How does a small protein hold on to a surface that is greasy in one spot and charged in the next? That is the problem posed by this target, a CoA binding domain protein from Bacillota. Its site offers rings and hydrophobic side chains (Y25, P97, Y100, L117), acids (E23, D102, D118) and a base (R123), much of it on loops. A binder has to match each patch with the right chemistry.

The binder is a 73-residue minibinder. Helix 1 runs along one side of the site, a loop crosses the middle, and helix 2 covers Y100, D102 and L117. Every structure and every verdict here is a prediction model's opinion of the interface, not a laboratory measurement.

Target sequence: MFANDILKNNQTFAVIGVSPDPEKYSYRIFKRLLENGYQTYGISPRYENIDGIPIYPDLSSVPAKIEVAVFVVNPKIGATYVTQCQEAGVQYLWMQPGTYDDALIDTLSQSQIPYVLDCILQRCPEK

Starting binder sequence: SEELEEALRELIEELEQRIEISLRILQDFRENIPNSQFYYDNEPPEEAERRLRIYLRHEAKIMLKMVEDFLAQ

Predicted complex (target, then binder):
Amino acid sequence: MFANDILKNNQTFAVIGVSPDPEKYSYRIFKRLLENGYQTYGISPRYENIDGIPIYPDLSSVPAKIEVAVFVVNPKIGATYVTQCQEAGVQYLWMQPGTYDDALIDTLSQSQIPYVLDCILQRCPEK
Amino acid sequence: SEELEEALRELIEELEQRIEISLRILQDFRENIPNSQFYYDNEPPEEAERRLRIYLRHEAKIMLKMVEDFLAQ
């Protein structure tokens, strides 16, 4: 299935909306991707460090080529990141549950970046 | 045929996985709304319920498309 192919064939992930709170899905997703061996970069305007790991304020500041951008923000905030993803050459968008509405789906379709509506925590099991 | 039977098994497995994921997400939502992935700080709980409904509607569309694609082969 397409979501599993993204995880199998890509190595470099950005998690947009990371939080240091272990009870939040964005923290769990960030850690889960790291635990599964992905090169994972956290994006947040609010935090500079989570668990000793540098966090970046935007996609352009990440010192790597991001292949997959995982959205863990509400749709209004997510919409502001689609252009950043285009400019950074992101190959796939991964939309977590709760991160999209019909308007954002229309925006994603117009961006021509392939995307999935799926859940990292269910596709990447705990190790 | 073996090819058709294998394609049907793969379809059923993916449908079962998406349904199971959605049921877990629904259970997590009902048990702990402030920590659900549908809730954002300082908003009324009905906004989180609206986002949950959008998620479930899109899951239904995805699964319908998978069945339609299987039938078109």

This start is the first incumbent. Each candidate changes the incumbent of the moment, and replaces it only if it is predicted to be better.

Begin in the binder's loop. Q37 rests against the target's Y25 and P97 and hydrogen-bonds to Q96, while its neighbor F38 covers P97 and G98. What would you expect from Q37H/F38L, which puts a ring at 37 and takes one away at 38? Predicted binding is unchanged, and the incumbent stays. H37 keeps Y25 and P97 but loses Q96, and L38 only grazes G98. Small contacts appear and vanish elsewhere, so the likeliest reading is that gains and losses cancel.

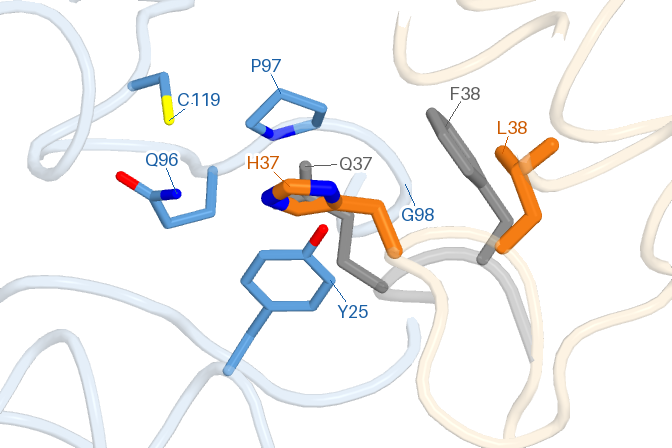
Q37H and F38L, with the old side chains gray, the new ones orange and the target's Y25, Q96, P97, G98 and C119 blue. Each close-up shows one of several predicted models, with close polar atoms joined by dashes; a bond that most other predictions lack is treated as absent in the text.

Now helix 1. The binder's R18 forms a salt bridge with the target's D118 and hydrogen-bonds to the backbone of L117, although it also sits near the like-charged R123. On helix 2, Y55 lies against P97. What happens with R18I/Y55P? The candidate is predicted to diminish binding greatly, so neither change is kept. The model finds no placement it trusts, which leaves no new contacts to read. Isoleucine cannot pair with D118, and proline tends to disrupt a helix; either could be to blame.

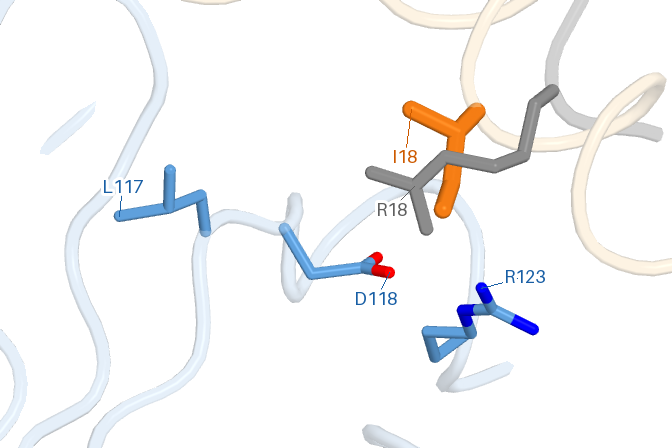
R18I, drawn with the target's L117, D118 and R123.

Further along helix 2, H58 touches the target's Y100 and L117 and hydrogen-bonds to D102. Its neighbor E59 just grazes L117. Consider H58W/E59P: a larger ring at 58, a proline beside it. How does the pair fare? It is expected to hurt affinity badly, and the incumbent stands. Again the model commits to no reliable placement. Proline inside a helix is a plausible cause, so this says little about tryptophan itself.

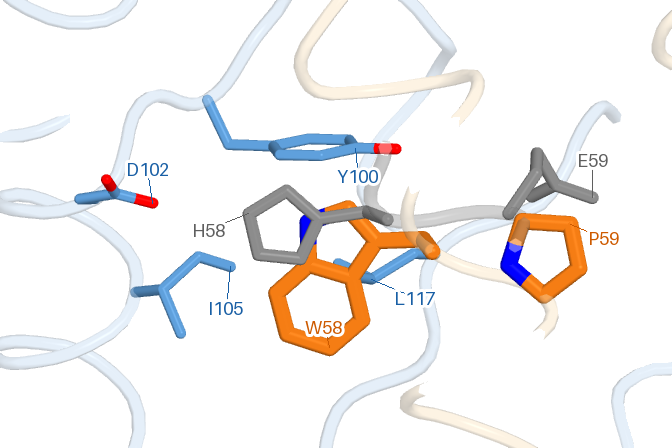
H58W and E59P, drawn with the target's Y100, D102, I105 and L117.

Back on helix 1, R18 still bridges to D118, and D28 hydrogen-bonds to the target's Y25. Would R18Q/D28S, which swaps two charged side chains for smaller or neutral polar ones, serve as well? Predicted binding is reduced, and the incumbent remains. S28 keeps the hydrogen bond to Y25, but Q18 holds no lasting contact. Contacts made by E14, I25 and I62 also drop out. Glutamine has no charge to offer D118, which probably matters, though the two changes are not separated.

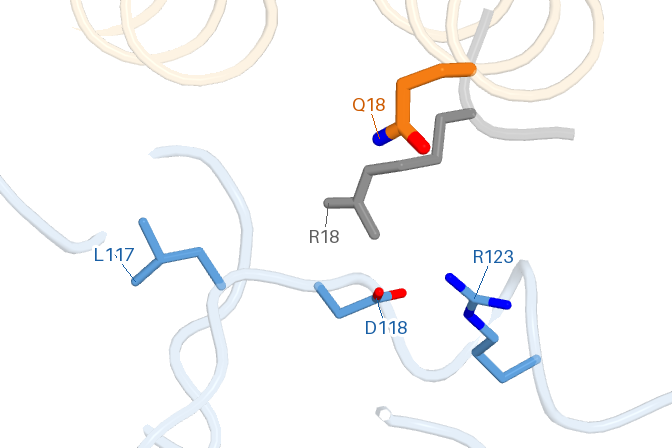
R18Q, drawn with the target's L117, D118 and R123.

The target's D102 is acidic, so how about a base facing it? The candidate is Q37D/H58R. Recall that Q37 touches Y25, P97 and Q96, and that H58 touches Y100, L117 and D102. The result is expected to reduce affinity by a wide margin, and neither change is kept. R58 does form the salt bridge with D102 and lies against Y100 and I105, but it no longer contacts L117. D37 keeps only Y25. The new salt bridge evidently does not make up for the rest, perhaps because greasy contact is lost at both positions.

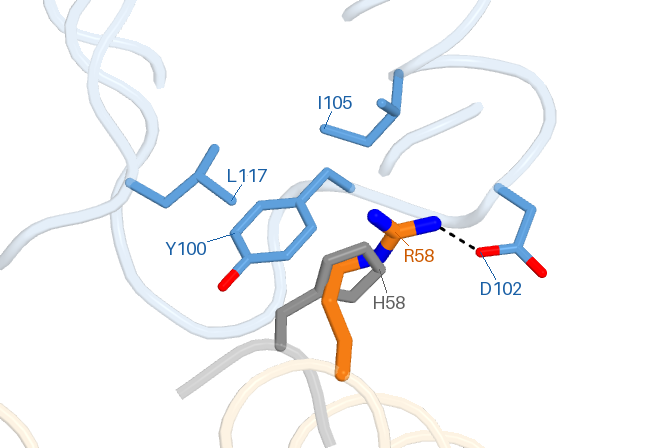
H58R, drawn with the target's Y100, D102, I105 and L117.

Next, R24 on helix 1 hydrogen-bonds to the target's Q122, while Q37 in the loop has its usual trio of Y25, P97 and Q96. What does R24G/Q37V do, trimming one side chain away and making the other greasy? It is predicted to diminish binding, and the incumbent holds. V37 still covers Y25 and P97 but has no polar group for Q96, and G24 has no side chain to reach Q122. Lost hydrogen bonding is a fair guess, without saying which position costs more.

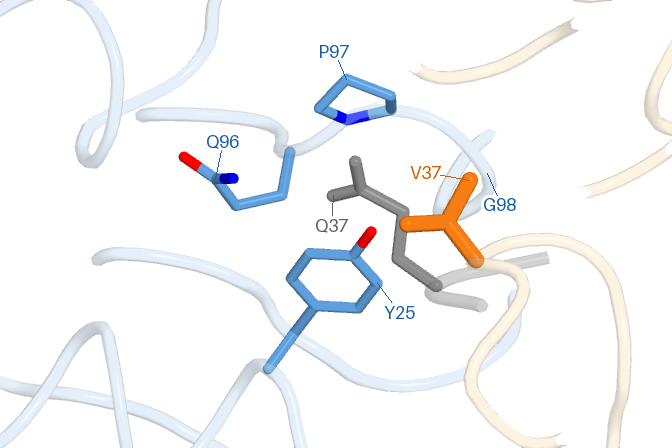
Q37V, drawn with the target's Y25, Q96, P97 and G98.

Two neighbors on helix 1 now change together. Q17 hydrogen-bonds to the target's R123, and R18 reaches D118 and the backbone of L117. Can the shorter side chains of Q17N/R18A do their work? Predicted binding is strongly reduced, so both are dropped. The model gives no dependable placement and therefore no contacts to compare. Alanine's inability to pair with D118 fits the outcome, but N17 may contribute too.

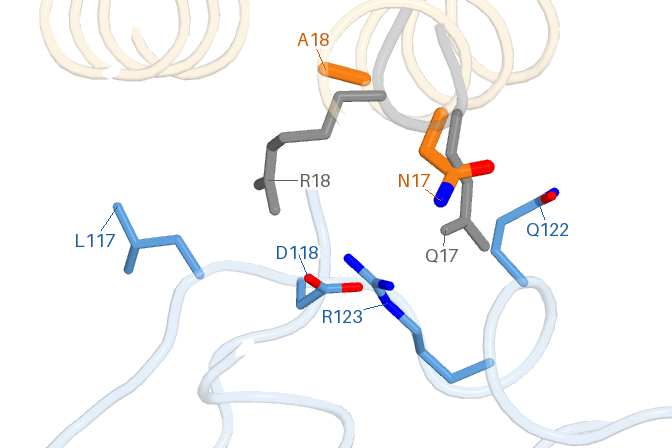
Q17N and R18A, drawn with the target's L117, D118, Q122 and R123.

D28 on helix 1 hydrogen-bonds to Y25, and R57 on helix 2 makes a salt bridge with D102. In D28E/R57P, the first change lengthens an acid and the second replaces a base with proline. Where does that leave the interface? The candidate is expected to hurt binding severely, and the incumbent stays. E28 keeps the hydrogen bond and also lies against Y25, whereas P57 touches nothing steadily. The lost salt bridge and proline's poor fit in a helix make R57P the likelier culprit, though it was not tested alone.

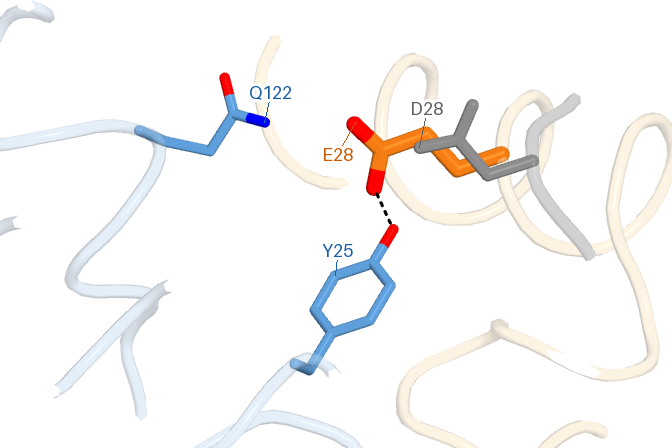
D28E, drawn with the target's Y25 and Q122.

Return to Q17, bonded to R123, and H58, set among Y100, L117 and D102. Suppose position 17 gains a negative charge and position 58 a purely greasy ring: Q17E/H58F. What then? This candidate is predicted to boost binding, and both changes carry forward into a new incumbent. E17 forms a salt bridge with R123. F58 covers Y100, D102, I105 and L117, giving up histidine's hydrogen bond to D102. Some contacts vanish nearby, including E14's salt bridge with R123. Opposite charge at 17 and a greasier ring at 58 both suit their surroundings, but the credit has to be shared.

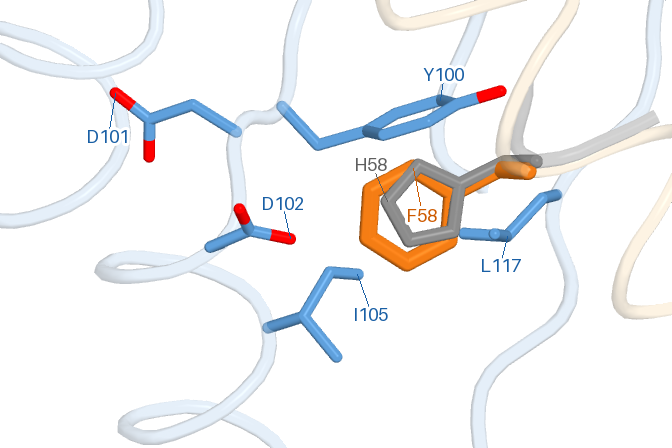
H58F, drawn with the target's Y100, D101, D102, I105 and L117.

The new incumbent has F58 against those four residues and F38 against P97 and G98. Does the ring matter at each place, or will other side chains do? Try F38E/F58L. Affinity is expected to fall sharply, and the incumbent keeps its place. No trustworthy arrangement emerges, so the contacts cannot explain why. A charged glutamate is a poor match for the proline and glycine that F38 covers, which makes it a reasonable suspect.

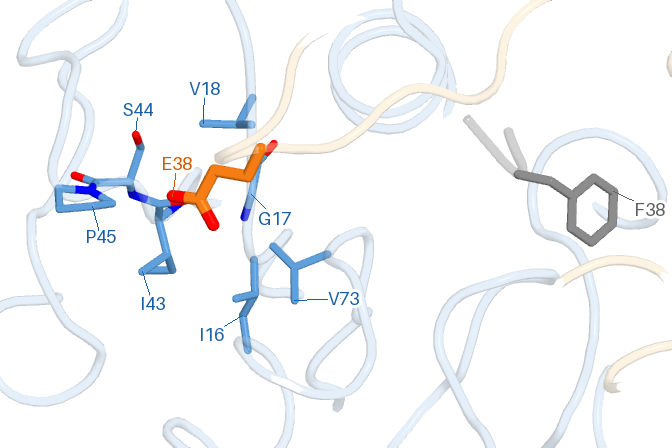
F38E, laid onto the earlier design's pose, with the target's I16, G17, V18, I43, S44, P45 and V73.

On helix 2, Y55 lies against P97, and E59 grazes L117. What if the acid moves, in effect, from one to the other with Y55E/E59A? Predicted binding is much reduced, and neither change is adopted. Curiously, E55 still touches P97 and adds both contact and a hydrogen bond with Y100, while A59 touches nothing steadily. The local contacts do not account for so large a drop; losing tyrosine's ring is one possible reason.

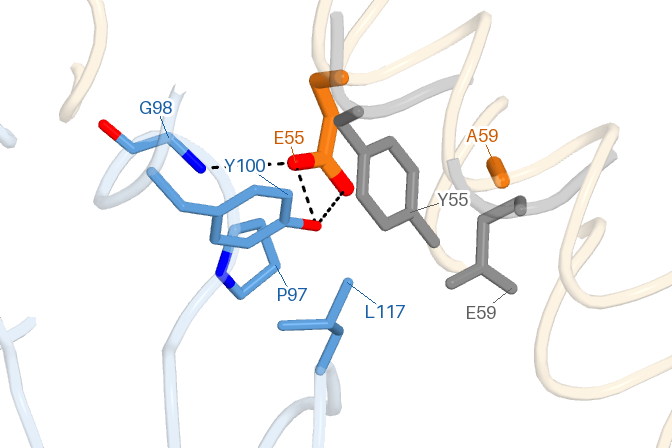
Y55E and E59A, drawn with the target's P97, G98, Y100 and L117.

Now E17, salt-bridged to R123, and F58, spread over Y100, D102, I105 and L117, change together: E17Y/F58V. Which way does a ring gained on helix 1 and lost on helix 2 tip the balance? Neither way, it turns out: predicted binding stays about level, and the incumbent is retained. The whole binder shifts on the target. Y17 hydrogen-bonds to D118 and R123 and also leans on Q122, while V58 touches only Y100 and D101. New contacts on helix 1 may offset those lost on helix 2, but the shift prevents a clean comparison.

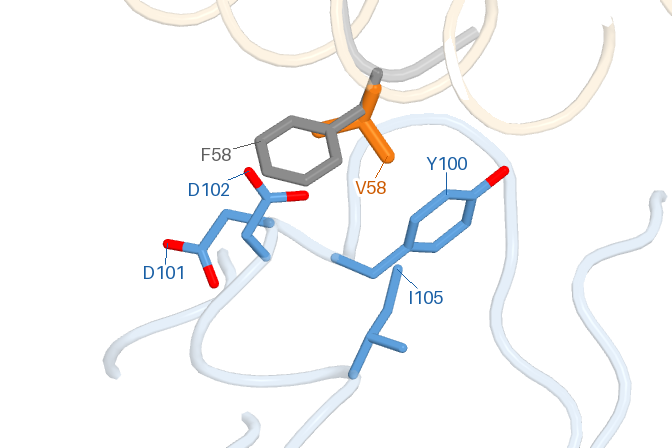
F58V, with the old binder laid onto the new pose, and the target's Y100, D101, D102 and I105.

How particular is the position of Y55, next to P97? In R24K/Y55V it becomes a small greasy residue, while R24, which bonds to and rests on Q122, becomes another base. The pair is predicted to weaken binding greatly, so the incumbent stands. V55 still touches P97 and gains Y100, while K24 only skims Q122. As with Y55E, the contacts at 55 look adequate on paper, so they leave the size of the loss unexplained. The missing aromatic ring is again only a possibility.

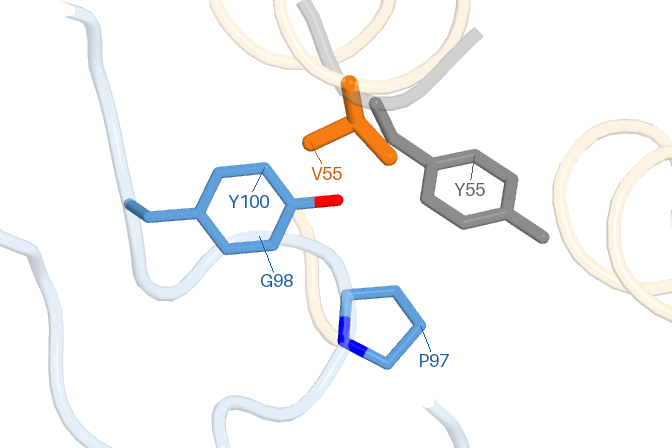
Y55V, drawn with the target's P97, G98 and Y100.

Consider the loop's Y40, which hydrogen-bonds to the backbone of V73 and G98 and rests on V73 and N74. E6, on helix 1, has no steady contact with the target. In E6R/Y40F, the first change reverses a charge away from the interface and the second removes a hydroxyl within it. Does the loss of those hydrogen bonds show? Predicted binding is improved, and both changes join the incumbent. F40 now covers V73, N74 and G98, and E43 settles against N74. R6 still touches nothing steadily. Perhaps a greasy ring is simply easier to bury here than one with a polar group, though E6R came along and cannot be ruled out.

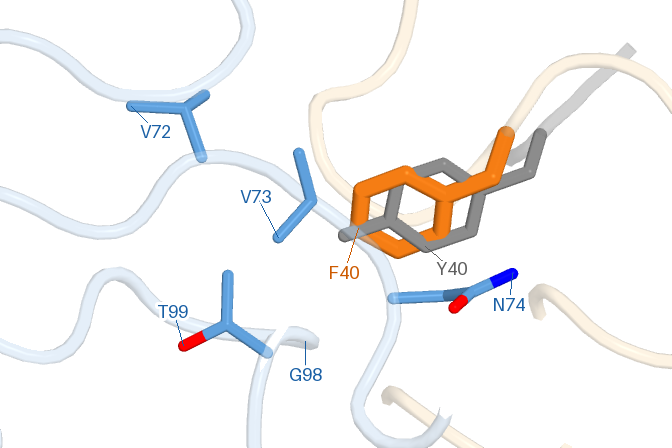
Y40F, drawn with the target's V72, V73, N74, G98 and T99.

If position 18 needs a base, will any base do? The candidate is R18K/E20R. R18 now touches M1 as well as D118 and the backbone of L117; E20 has no steady contact. Affinity is expected to be reduced, and the incumbent is unchanged. K18 makes no lasting contact, and neither does R20. Positive charge alone seems insufficient at 18; arginine's larger, hydrogen-bond-rich end group may be what holds on, although E20R also alters the charge on the helix.

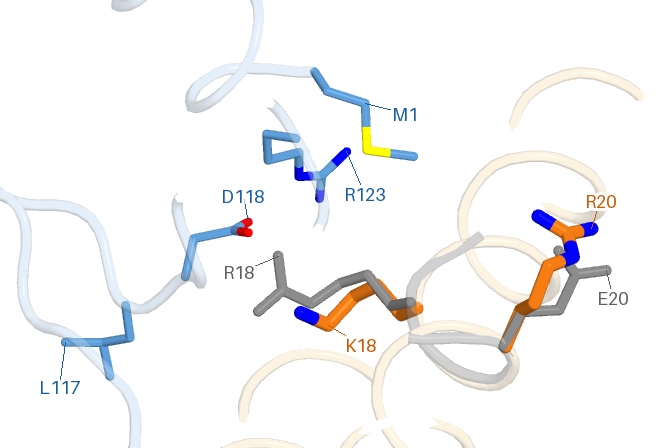
R18K and E20R, drawn with the target's M1, L117, D118 and R123.

I25 on helix 1 merely skims P97 and C119, and N35 in the loop hydrogen-bonds to E23. Would I25L/N35K, with a differently shaped greasy residue and a base near acids, make more of the site? The contacts say yes, but predicted binding is unchanged and the incumbent stays. L25 rests on Y25 and P97, and K35 forms salt bridges with D21 and E23. Meanwhile E17 loses its salt bridge with R123, and D41 loses its own with K24. One set of charge pairs seems to have been traded for another.

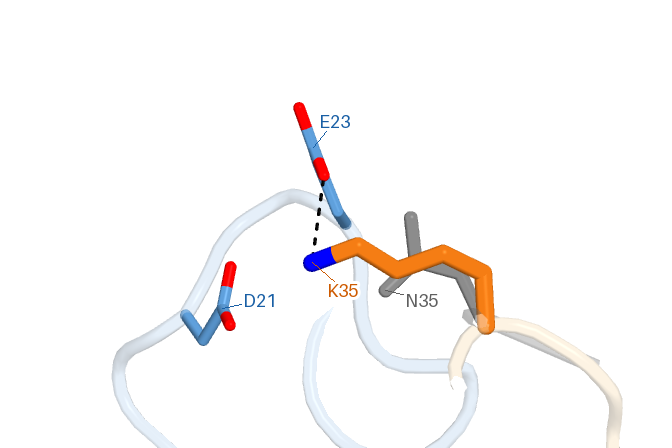
N35K, drawn with the target's D21 and E23.

Finally in this line of questions, what if the two rings of the incumbent regain their polar groups, with E17 and R6 left in place? The candidate is F40Y/F58H. F40 covers V73, N74 and G98; F58 covers Y100, D101, D102, I105 and L117. Predicted binding is reduced, and the two phenylalanines stay. Y40 recovers its hydrogen bonds to the backbone of V73 and G98, and H58 recovers the one to D102, but H58 no longer touches D101 and E43 loses N74. Greasy rings appear to be worth more here than those hydrogen bonds, at least as a pair.

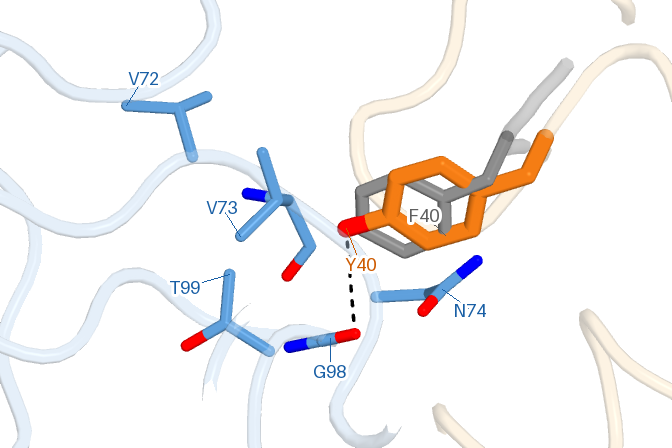
F40Y, drawn with the target's V72, V73, N74, G98 and T99.

The best design overall is therefore the incumbent carrying E6R, Q17E, Y40F and H58F. It is predicted to bind far better than the start.

Final binder sequence: SEELERALRELIEELEERIEISLRILQDFRENIPNSQFYFDNEPPEEAERRLRIYLRFEAKIMLKMVEDFLAQ

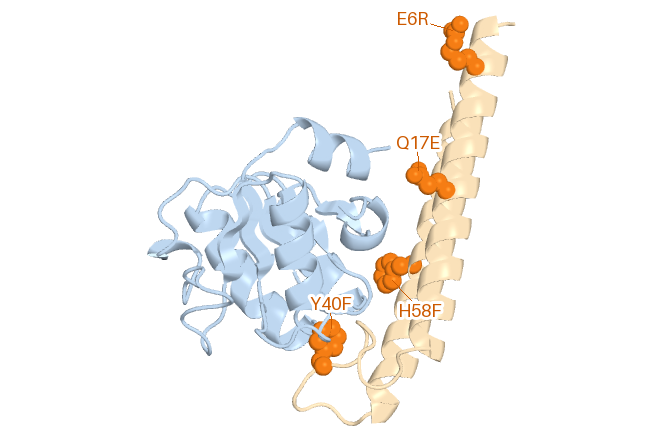
The whole final complex, with the target pale blue, the binder pale orange and the side chains that differ from the start as orange spheres.

What, then, does this target want from a binder? The predictions favor a phenylalanine at 58, set among Y100, I105 and L117, and another at 40, over V73, N74 and G98. Putting polar groups back on both rings together is expected to hurt. At 18 they favor arginine, facing D118 and L117: isoleucine, glutamine, alanine and lysine all came with losses, though each had a companion change. At 17, glutamate pairs well with R123; tyrosine held level only alongside F58V and a shifted binder.

At 55, keep tyrosine. Proline, glutamate and valine all came with large predicted losses, even where contact with P97 survived. Keep R57 opposite D102 too, and avoid proline within helix 2. The evidence is softer elsewhere. Q37 tolerates histidine alongside F38L, but aspartate and valine appeared only in weaker candidates. A greasy residue at 38 looks safer than an acid, and R24 looks worth keeping for Q122, yet neither was tested alone. Positions 25 and 35 seem more forgiving.

The broader lesson is to match greasy with greasy and charge with opposite charge, then to look at the whole interface. Here, a new salt bridge or a fuller list of contacts did not by itself bring a better prediction.